# Mutating a nanobody against a phage virion protein

The target is a virion protein, or possibly one domain of it, from an unclassified member of the Caudoviricetes, the tailed phages. The site is mostly helical and mixes hydrophobic, polar and charged side chains.

Target sequence: MSTRLFTVPVVMGDLNRVAERIVRQIVVNSVATLREVTPRDTSWARANWVPNIGAPRTDPLGNYPGRGGHAGPQLQEQDTLATRVLLQYRLNMGAVYISNNVPYIGRLNEGSSGQAPAGFVQSAIARVIQDTIRQFGGRDISRG

Starting nanobody: EVQLVESGGGLVQAGGSLRLSCVASGITIKRNLLAWYRQPPGNERDWVATIYSESTYYADSVKGRFTVSRDNAKNTLYLQMNSLEPEDTATYYCWDFIEEIWGQGTLVTVSS

Predicted starting complex, target first:
């Protein structure tokens, strides 16, 4: 036997670890980029980009803090929830969804704030995908 | 290539302070999920602290004494250790959860 064949479980394991690292990096980059570009009045909208495994969330984190208020606790909760996804995620758990359930998020993405142009969500995701592909595309991925 | 390099370890008296550094190259650590672990002599590697985005998390044994932070301009993760105890003696490692890579470690020895 002159061929060097890996067993299917070994080959699948290596590919799964690489894919998992890429997904985790997309999650990190997406949440960070979306948080950065989302209008920052009370920070409630930007605190609500939340990843979840298997299904999108359906409710916002906390309540609108009111004019002059700040969503500090929700920014911390966002980080805690994202950390759980990053630690728990494996390919067999399904897709990771990033959702924002603030009632006015659609209007923000239509350009209702001077802080962000229409379509800023789509622009952020395009940038994230491009940057993440560049980040992994020349490196020795067999390290995993 | 991706590397994490720890430094700042050494011998310090109990009650003293020390700041560890972990310099990253080949990646940017901005907002990444990073951690400090430590391995006491003859023991398993224990979690010490985690930083993600703008949030930090600590093991109960170090809470209030240790502070993890990040300097994005220097691409460096820090661990400020105050009120050191002999039980803090260990090799300290930084870990990147995304790249799944360890640093080489830096030894901290706390004398009584």
């Amino acid at each position: 036997m002159s061929t060097r064949l890996f067993t299917v479980p070994v080959v699948m394991g290596d590919l799964n670890r690489v894919a998992e690292r890429i997904v985790r990096q997309i999650v990190v980059n997406s949440v960070a980029t979306l948080r950065e570009v989302t209008p920052r009045d009370t920070s409630w909208a930007r605190a609500n980009w939340v990843p979840n495994i298997g299904a999108p969330r359906t409710d916002p984190l906390g309540n609108y803090p009111g004019r002059g208020g700040h969503a500090g606790p929700q920014l911390q909760e966002q980080d805690t929830l994202a950390t759980r996804v990053l630690l728990q995620y494996r390919l067999n758990m399904g897709a990771v969804y990033i959702s924002n359930n603030v009632p006015y998020i659609g209007r923000l993405n239509e350009g209702s704030s001077g802080q962000a142009p229409a379509g800023f969500v789509q622009s952020a995701i395009a940038r994230v995908i491009q940057d993440t592909i560049r980040q992994f595309g020349g490196r020795d991925i067999s390290r995993g | 290539e991706v590397q994490l390099v720890e430094s700042g370890g050494g011998l310090v008296q109990a009650g003293g302070s020390l700041r560890l550094s972990c310099v990253a190259s080949g990646i940017t650590i901005k907002r990444n999920l990073l951690a400090w672990y430590r391995q006491p002599p003859g023991n398993e590697r224990d979690w010490v602290a985690t930083i993600y985005s703008e949030s930090t998390y600590y093991a109960d044994s170090v809470k209030g004494r240790f502070t993890v932070s990040r300097d994005n301009a220097k691409n460096t993760l820090y661990l400020q250790m105050n009120s050191l105890e002999p039980e803090d003696t260990a090799t300290y490692y930084c870990w990147d959860f995304i790249e799944e890579i360890w640093g080489q470690g830096t030894l901290v020895t706390v004398s009584s």

All structures and binding effects here are computed, not measured. Residues are numbered sequentially along each chain, not by an antibody scheme. Each step mutates the reference, the best design so far.

## Glu54 to Ile

In the binder's CDR2, Glu54 forms a salt bridge with target Arg35 and a backbone hydrogen bond to Asp79. With Ile here, does predicted binding match, exceed or fall short of the reference?

Result: It exceeds it, and the mutation is kept. Ile gives up the salt bridge but holds the backbone bond and packs against target Leu75, apparently a worthwhile trade.

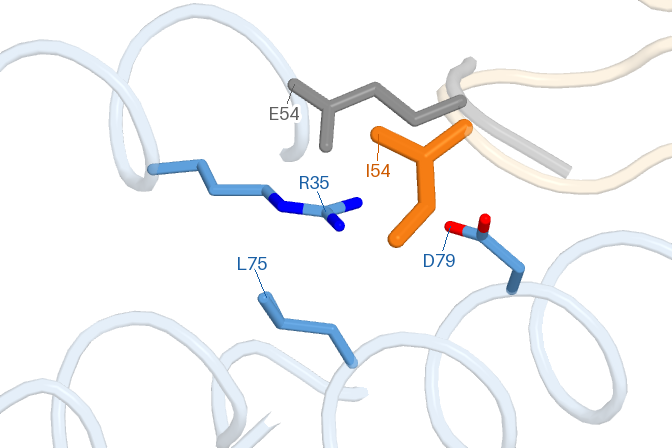
Glu54 to Ile near target Arg35, Leu75 and Asp79, with the old side chain gray, the new one orange and target residues blue. Dashes in these pictures mark polar contacts in a single prediction; only those that persist from model to model count as bonds in the text.

## Ser55 to Asp

Ser55 in CDR2 rests against target Asp79, hydrogen bonding through both backbone and side chain. Is Asp a gain, a loss or a wash?

Result: A large predicted loss. No reliable bound arrangement emerges. Asp probably spoils a close fit and sets one negative charge against another.

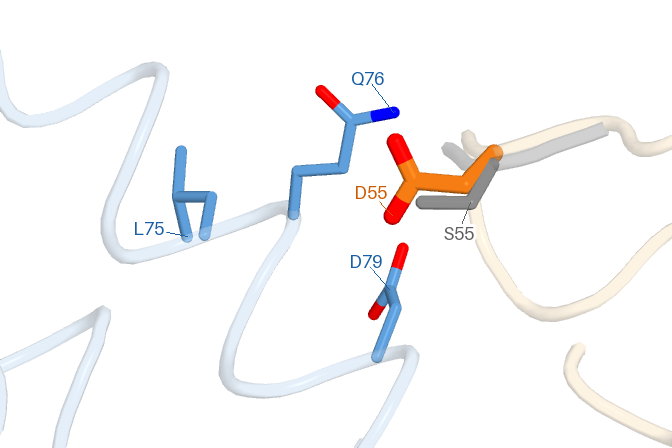
Ser55 to Asp, overlaid on the reference pose, near target Leu75, Gln76 and Asp79.

## Phe97 to His

Phe97 in CDR3 lies against target Leu87. Could His weaken the interaction?

Result: Unlikely; it is predicted to strengthen it, and His97 joins the reference. The ring still meets Leu87, and the residue adds hydrogen bonds to the backbone of target Leu86 and, through its own backbone, to Arg24. Binder Glu100 also settles against Arg24. A ring that both packs and hydrogen bonds seems to suit this spot.

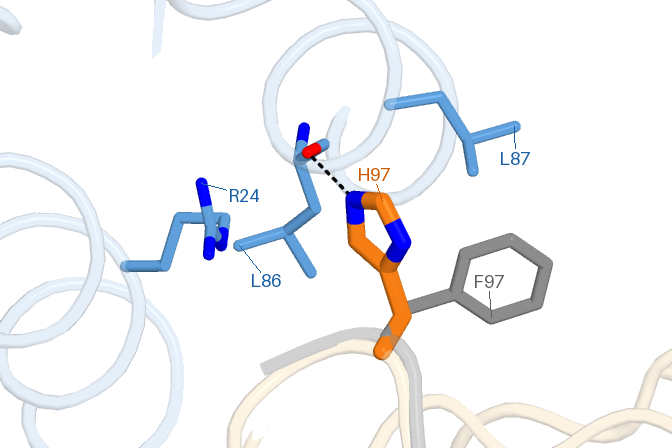
Phe97 to His near target Arg24, Leu86 and Leu87.

## Leu33 to Arg

Leu33 in CDR1 nestles against target Thr83, Leu86 and Leu87. How does Arg affect recognition of the target?

Result: Predicted recognition suffers badly, and the binder has no dependable placement. This largely hydrophobic patch probably cannot accommodate a long, charged side chain.

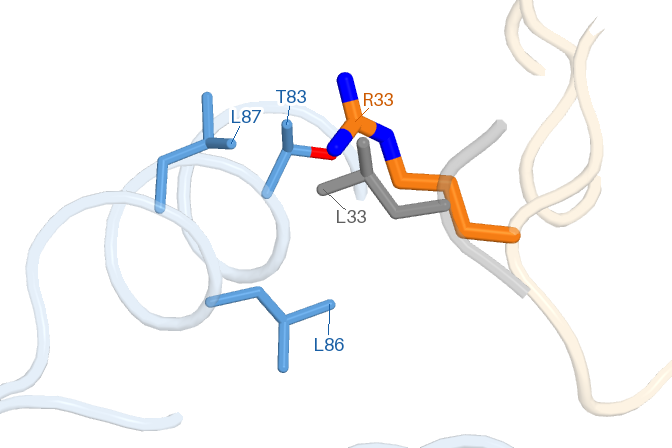
Leu33 to Arg near target Thr83, Leu86 and Leu87.

## Tyr52 to Trp

Tyr52 in CDR2 packs against target Asp79, Ala82 and Leu86. Could Trp cost the binder some grip?

Result: Yes, the modelled grip loosens sharply. Trp keeps those neighbours and reaches target Val28 and Val31, while binder Glu99 loses a hydrogen bond to target Gln135. The contacts do not readily explain so large a drop, though the bigger ring may fit poorly.

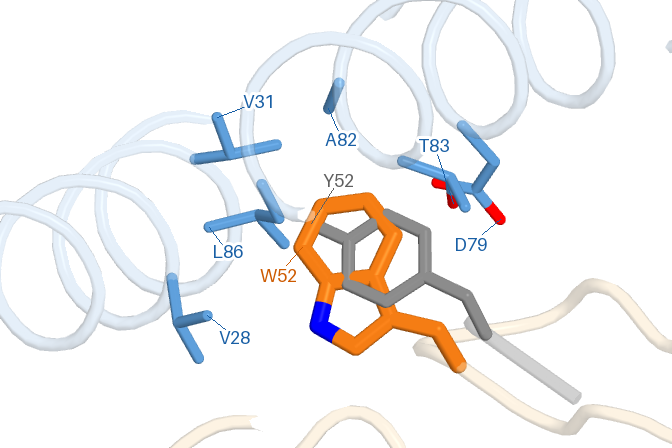
Tyr52 to Trp near target Val28, Val31, Asp79, Ala82 and Leu86.

## Tyr52 to Lys

What would you expect if Lys replaced the binder's Tyr52 ring beside target Asp79, Ala82 and Leu86?

Result: Expect much weaker binding, with no credible docked position. Lys could in principle pair with Asp79, but a flexible, charged chain probably cannot reproduce the ring's packing.

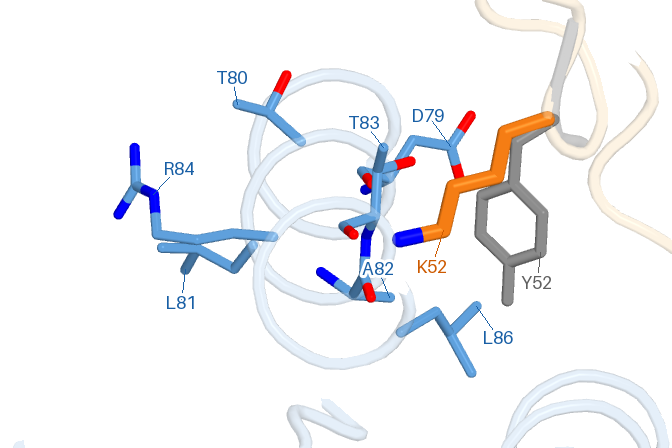
Tyr52 to Lys, overlaid on the reference pose, near target Asp79, Ala82 and Leu86.

## Ile98 to Glu

Ile98 in CDR3 contacts target Arg24, Gln25, Val28 and Leu86. Does Glu match, exceed or fall short of the reference?

Result: Predicted binding falls far short, and the binder's position becomes uncertain. Despite the nearby Arg24, burying a carboxylate against Val28 and Leu86 is likely costly.

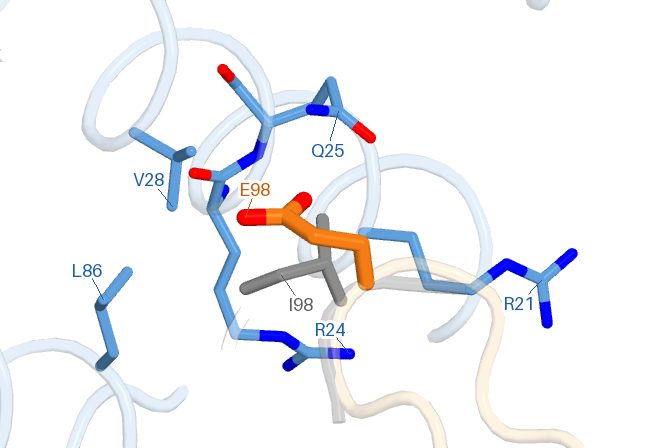
Ile98 to Glu, overlaid on the reference pose, near target Arg24, Gln25, Val28 and Leu86.

## Ser53 to Tyr

Ser53 in CDR2 hydrogen bonds to target Arg35 and Asp79. Is Tyr a gain, a loss or a wash?

Result: A predicted loss. Tyr packs against target Ala32 and Arg35 and bonds to the Ala32 backbone, but both original bonds disappear. A small hydroxyl linking the two charged residues seems more valuable.

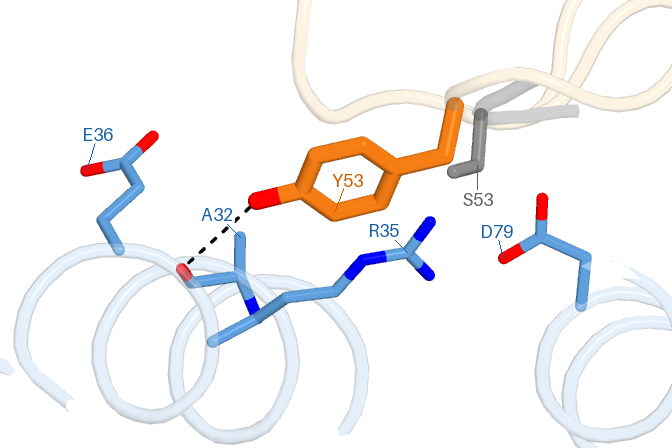
Ser53 to Tyr near target Ala32, Arg35 and Asp79.

## Tyr52 to Gln

Gln is neutral and polar. Could it weaken the interaction by replacing binder Tyr52 against target Asp79, Ala82 and Leu86?

Result: Yes, it likely weakens it greatly. Gln only grazes those residues, Val28 and Thr83, although binder Arg31 gains contact with target Asn29. Even without a charge, a slimmer side chain appears to leave the space underfilled.

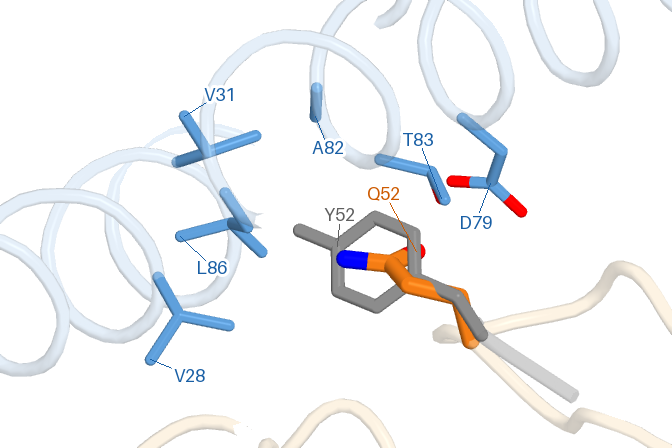
Tyr52 to Gln near target Val28, Asp79, Ala82, Thr83 and Leu86.

## Tyr52 to Thr

Thr offers a hydroxyl on a short, branched side chain. How does recognition change when it replaces binder Tyr52 beside target Asp79, Ala82 and Leu86?

Result: Predicted recognition suffers severely, with no convincing complex. Thr is probably too short to reach the surface that the ring covers.

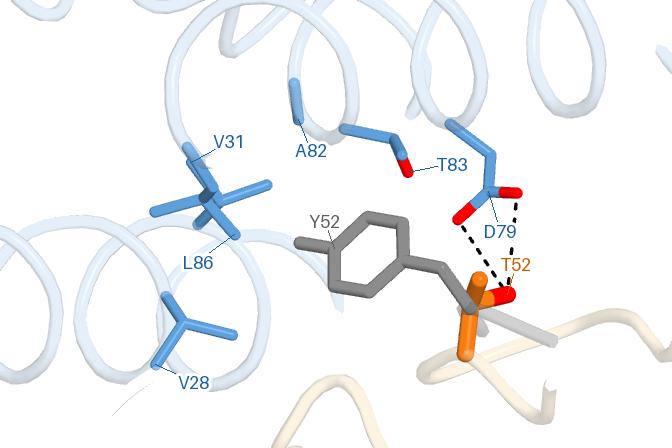
Tyr52 to Thr near target Asp79, Ala82 and Leu86.

## Asn32 to Gln

Asn32 in CDR1 hydrogen bonds to target Gln25. Could the longer Gln cost the binder some grip?

Result: No, the modelled grip tightens, and Gln32 enters the reference. The bond to Gln25 remains, and the gains appear next door: binder Lys30 forms a salt bridge with target Glu36, while binder Arg31 packs against target Asn29 and bonds to Thr33. The extra length may let the loop sit more favorably.

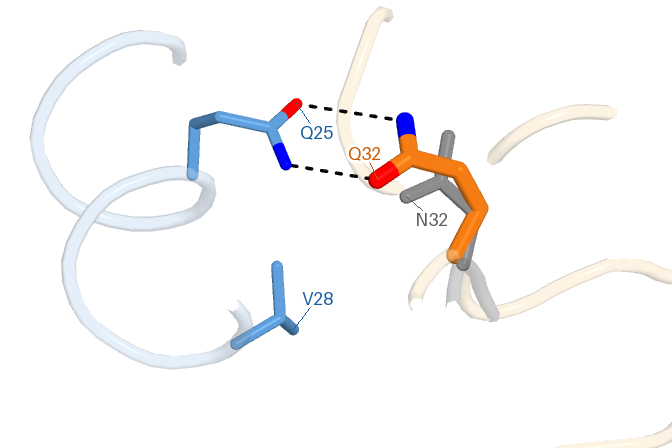
Asn32 to Gln near target Gln25 and Val28.

## Ile54 to Lys

Binder Ile54 touches target Leu75 and bonds through its backbone to Asp79. What would you expect from Lys?

Result: Expect weaker binding. The backbone bond survives, but the Leu75 contact goes. Binder Glu100 gains a salt bridge with target Arg17, while CDR1 loses the Lys30 link to target Glu36 and the Arg31 bond to Thr33. Ile outperforms both Glu and Lys, suggesting that hydrophobic packing matters more than charge here.

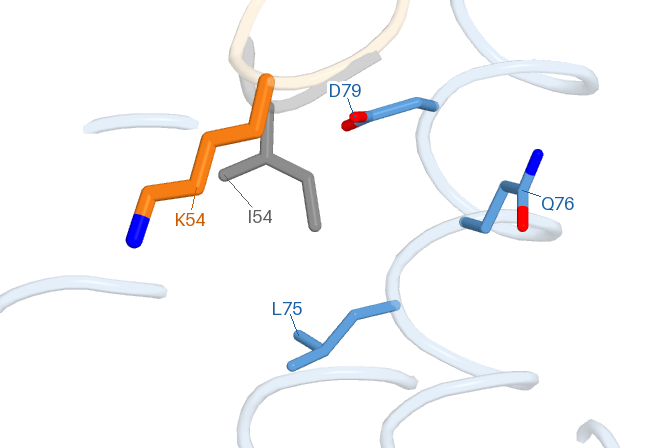
Ile54 to Lys near target Leu75, Gln76 and Asp79.

## Ser55 to Tyr

Binder Ser55 sits against target Asp79 and hydrogen bonds to it. Does Tyr, which also has a hydroxyl, match, exceed or fall short of the reference?

Result: Predicted binding falls far short, with no trustworthy arrangement. As with Asp, the likely problem is losing a compact hydrogen bond donor placed right at Asp79.

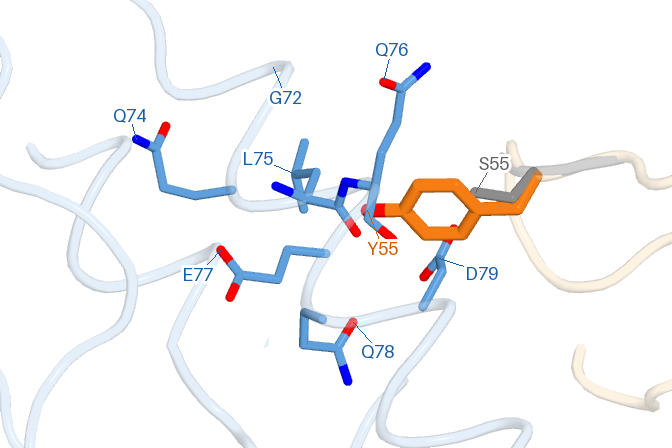
Ser55 to Tyr, overlaid on the reference pose, near target Leu75, Gln76 and Asp79.

## Tyr52 to Trp, with Gln32 present

Binder Tyr52 still lies against target Asp79, Ala82 and Leu86. Now that the reference carries Gln32, is Trp a gain, a loss or a wash?

Result: Again a large predicted loss. Trp once more adds target Val28 and Val31, and this time binder Lys30 loses its salt bridge with target Glu36. The larger ring may shift the binder, but the contacts leave the size of the drop unexplained.

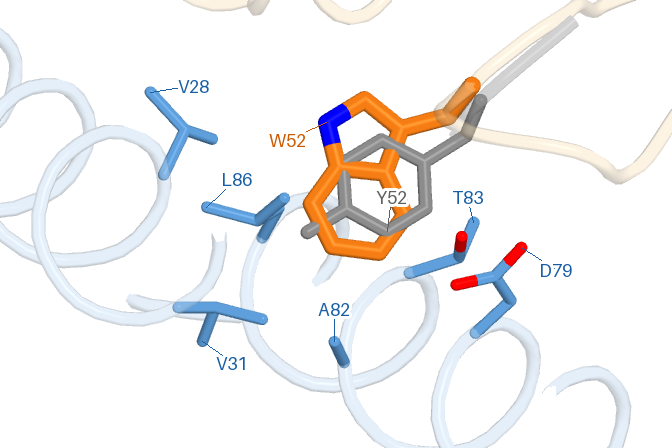
Tyr52 to Trp near target Val28, Val31, Asp79, Ala82 and Leu86.

## Tyr52 to Glu

Could Glu weaken the interaction by taking the place of binder Tyr52 against target Asp79, Ala82 and Leu86?

Result: Yes, it likely weakens it drastically, and no well-defined complex forms in the model. Glu lacks the ring and probably also repels Asp79.

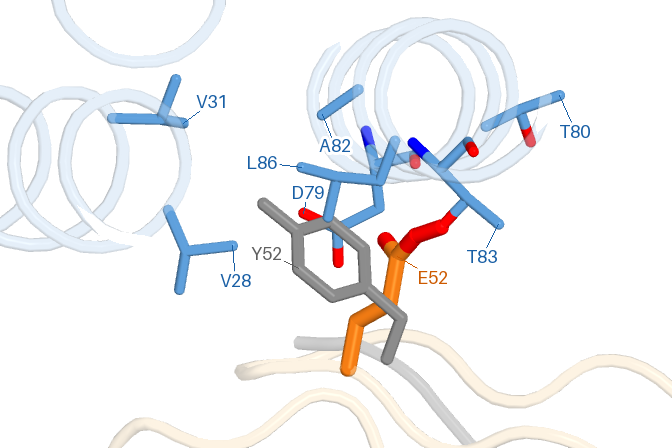
Tyr52 to Glu near target Asp79, Ala82 and Leu86.

## Arg31 to Gly

In CDR1, Arg31 now packs against target Asn29 and Ala32, hydrogen bonds to Asn29 and Thr33, and forms a salt bridge with Glu36. How does Gly affect recognition?

Result: Predicted recognition suffers. Gly merely brushes target Val28, and binder Lys30 loses Glu36. Packing also shifts: binder Tyr57, Trp95 and His97 gain target Thr80, Leu87 and Arg24 respectively, while His97 loses Leu87 and Ile98 loses Val28. The gains apparently cannot replace the arginine's network.

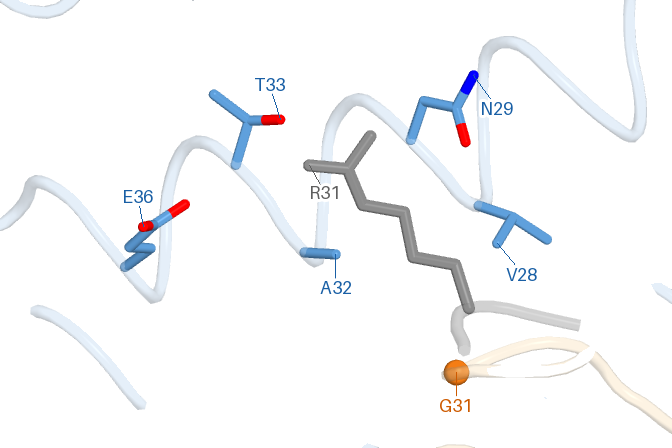
Arg31 to Gly near target Val28, Asn29, Ala32, Thr33 and Glu36.

## Arg31 to Ser

Binder Arg31 spans target Asn29, Ala32, Thr33 and Glu36. Could the small, polar Ser cost some grip?

Result: Yes, the modelled grip loosens. Ser makes only faint contact with target Val28, Asn29 and Ala32, and binder His97 loses its bond to the target's Leu86 backbone. Like Gly, Ser probably lacks the reach and charge this position uses.

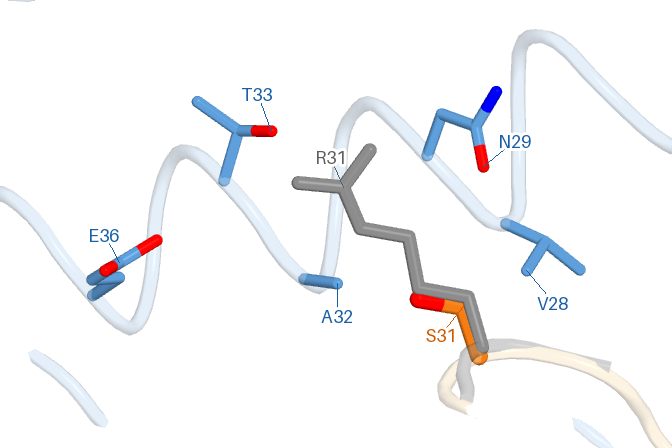
Arg31 to Ser near target Val28, Asn29, Ala32, Thr33 and Glu36.

## What this target wants from a binder

The best design carries Glu54 to Ile, Phe97 to His and Asn32 to Gln. Its modelled interface is well defined, and it is predicted to bind far better than the starting nanobody.

Final sequence: EVQLVESGGGLVQAGGSLRLSCVASGITIKRQLLAWYRQPPGNERDWVATIYSISTYYADSVKGRFTVSRDNAKNTLYLQMNSLEPEDTATYYCWDHIEEIWGQGTLVTVSS

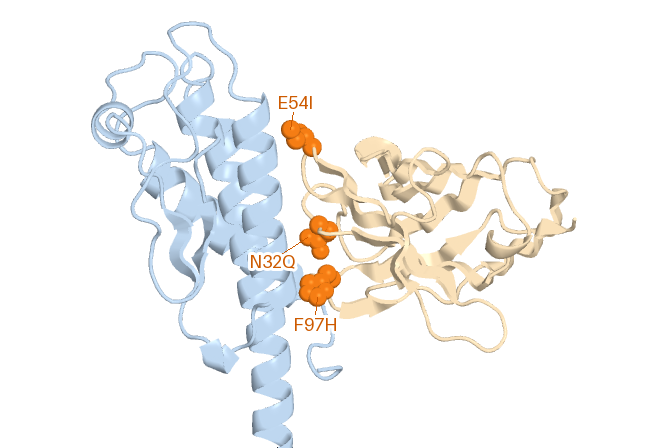
The final complex, with the target pale blue, the binder pale orange and the changed side chains as orange spheres.

The predictions favor a closely fitted core of binder Leu33, Tyr52 and Ile98 around target Leu86. Positions 33 and 98 appear to need hydrophobic side chains, and at 52 none of Trp, Lys, Gln, Thr or Glu comes close to Tyr.

Around target Asp79, they favor small serines at binder positions 53 and 55, with Ile54 against target Leu75. Elsewhere, binder His97 combines packing with hydrogen bonding, Gln32 bonds to target Gln25, and the long, positive Arg31 joins Lys30 at target Glu36. Binder Glu99 pairs with target Arg139 and Arg143, and Glu100 with Arg24, though neither is tested by mutation.

The predictions argue against putting charge in the core or at position 54, enlarging the two serines, shortening Arg31, or assuming that more contacts mean a better fit.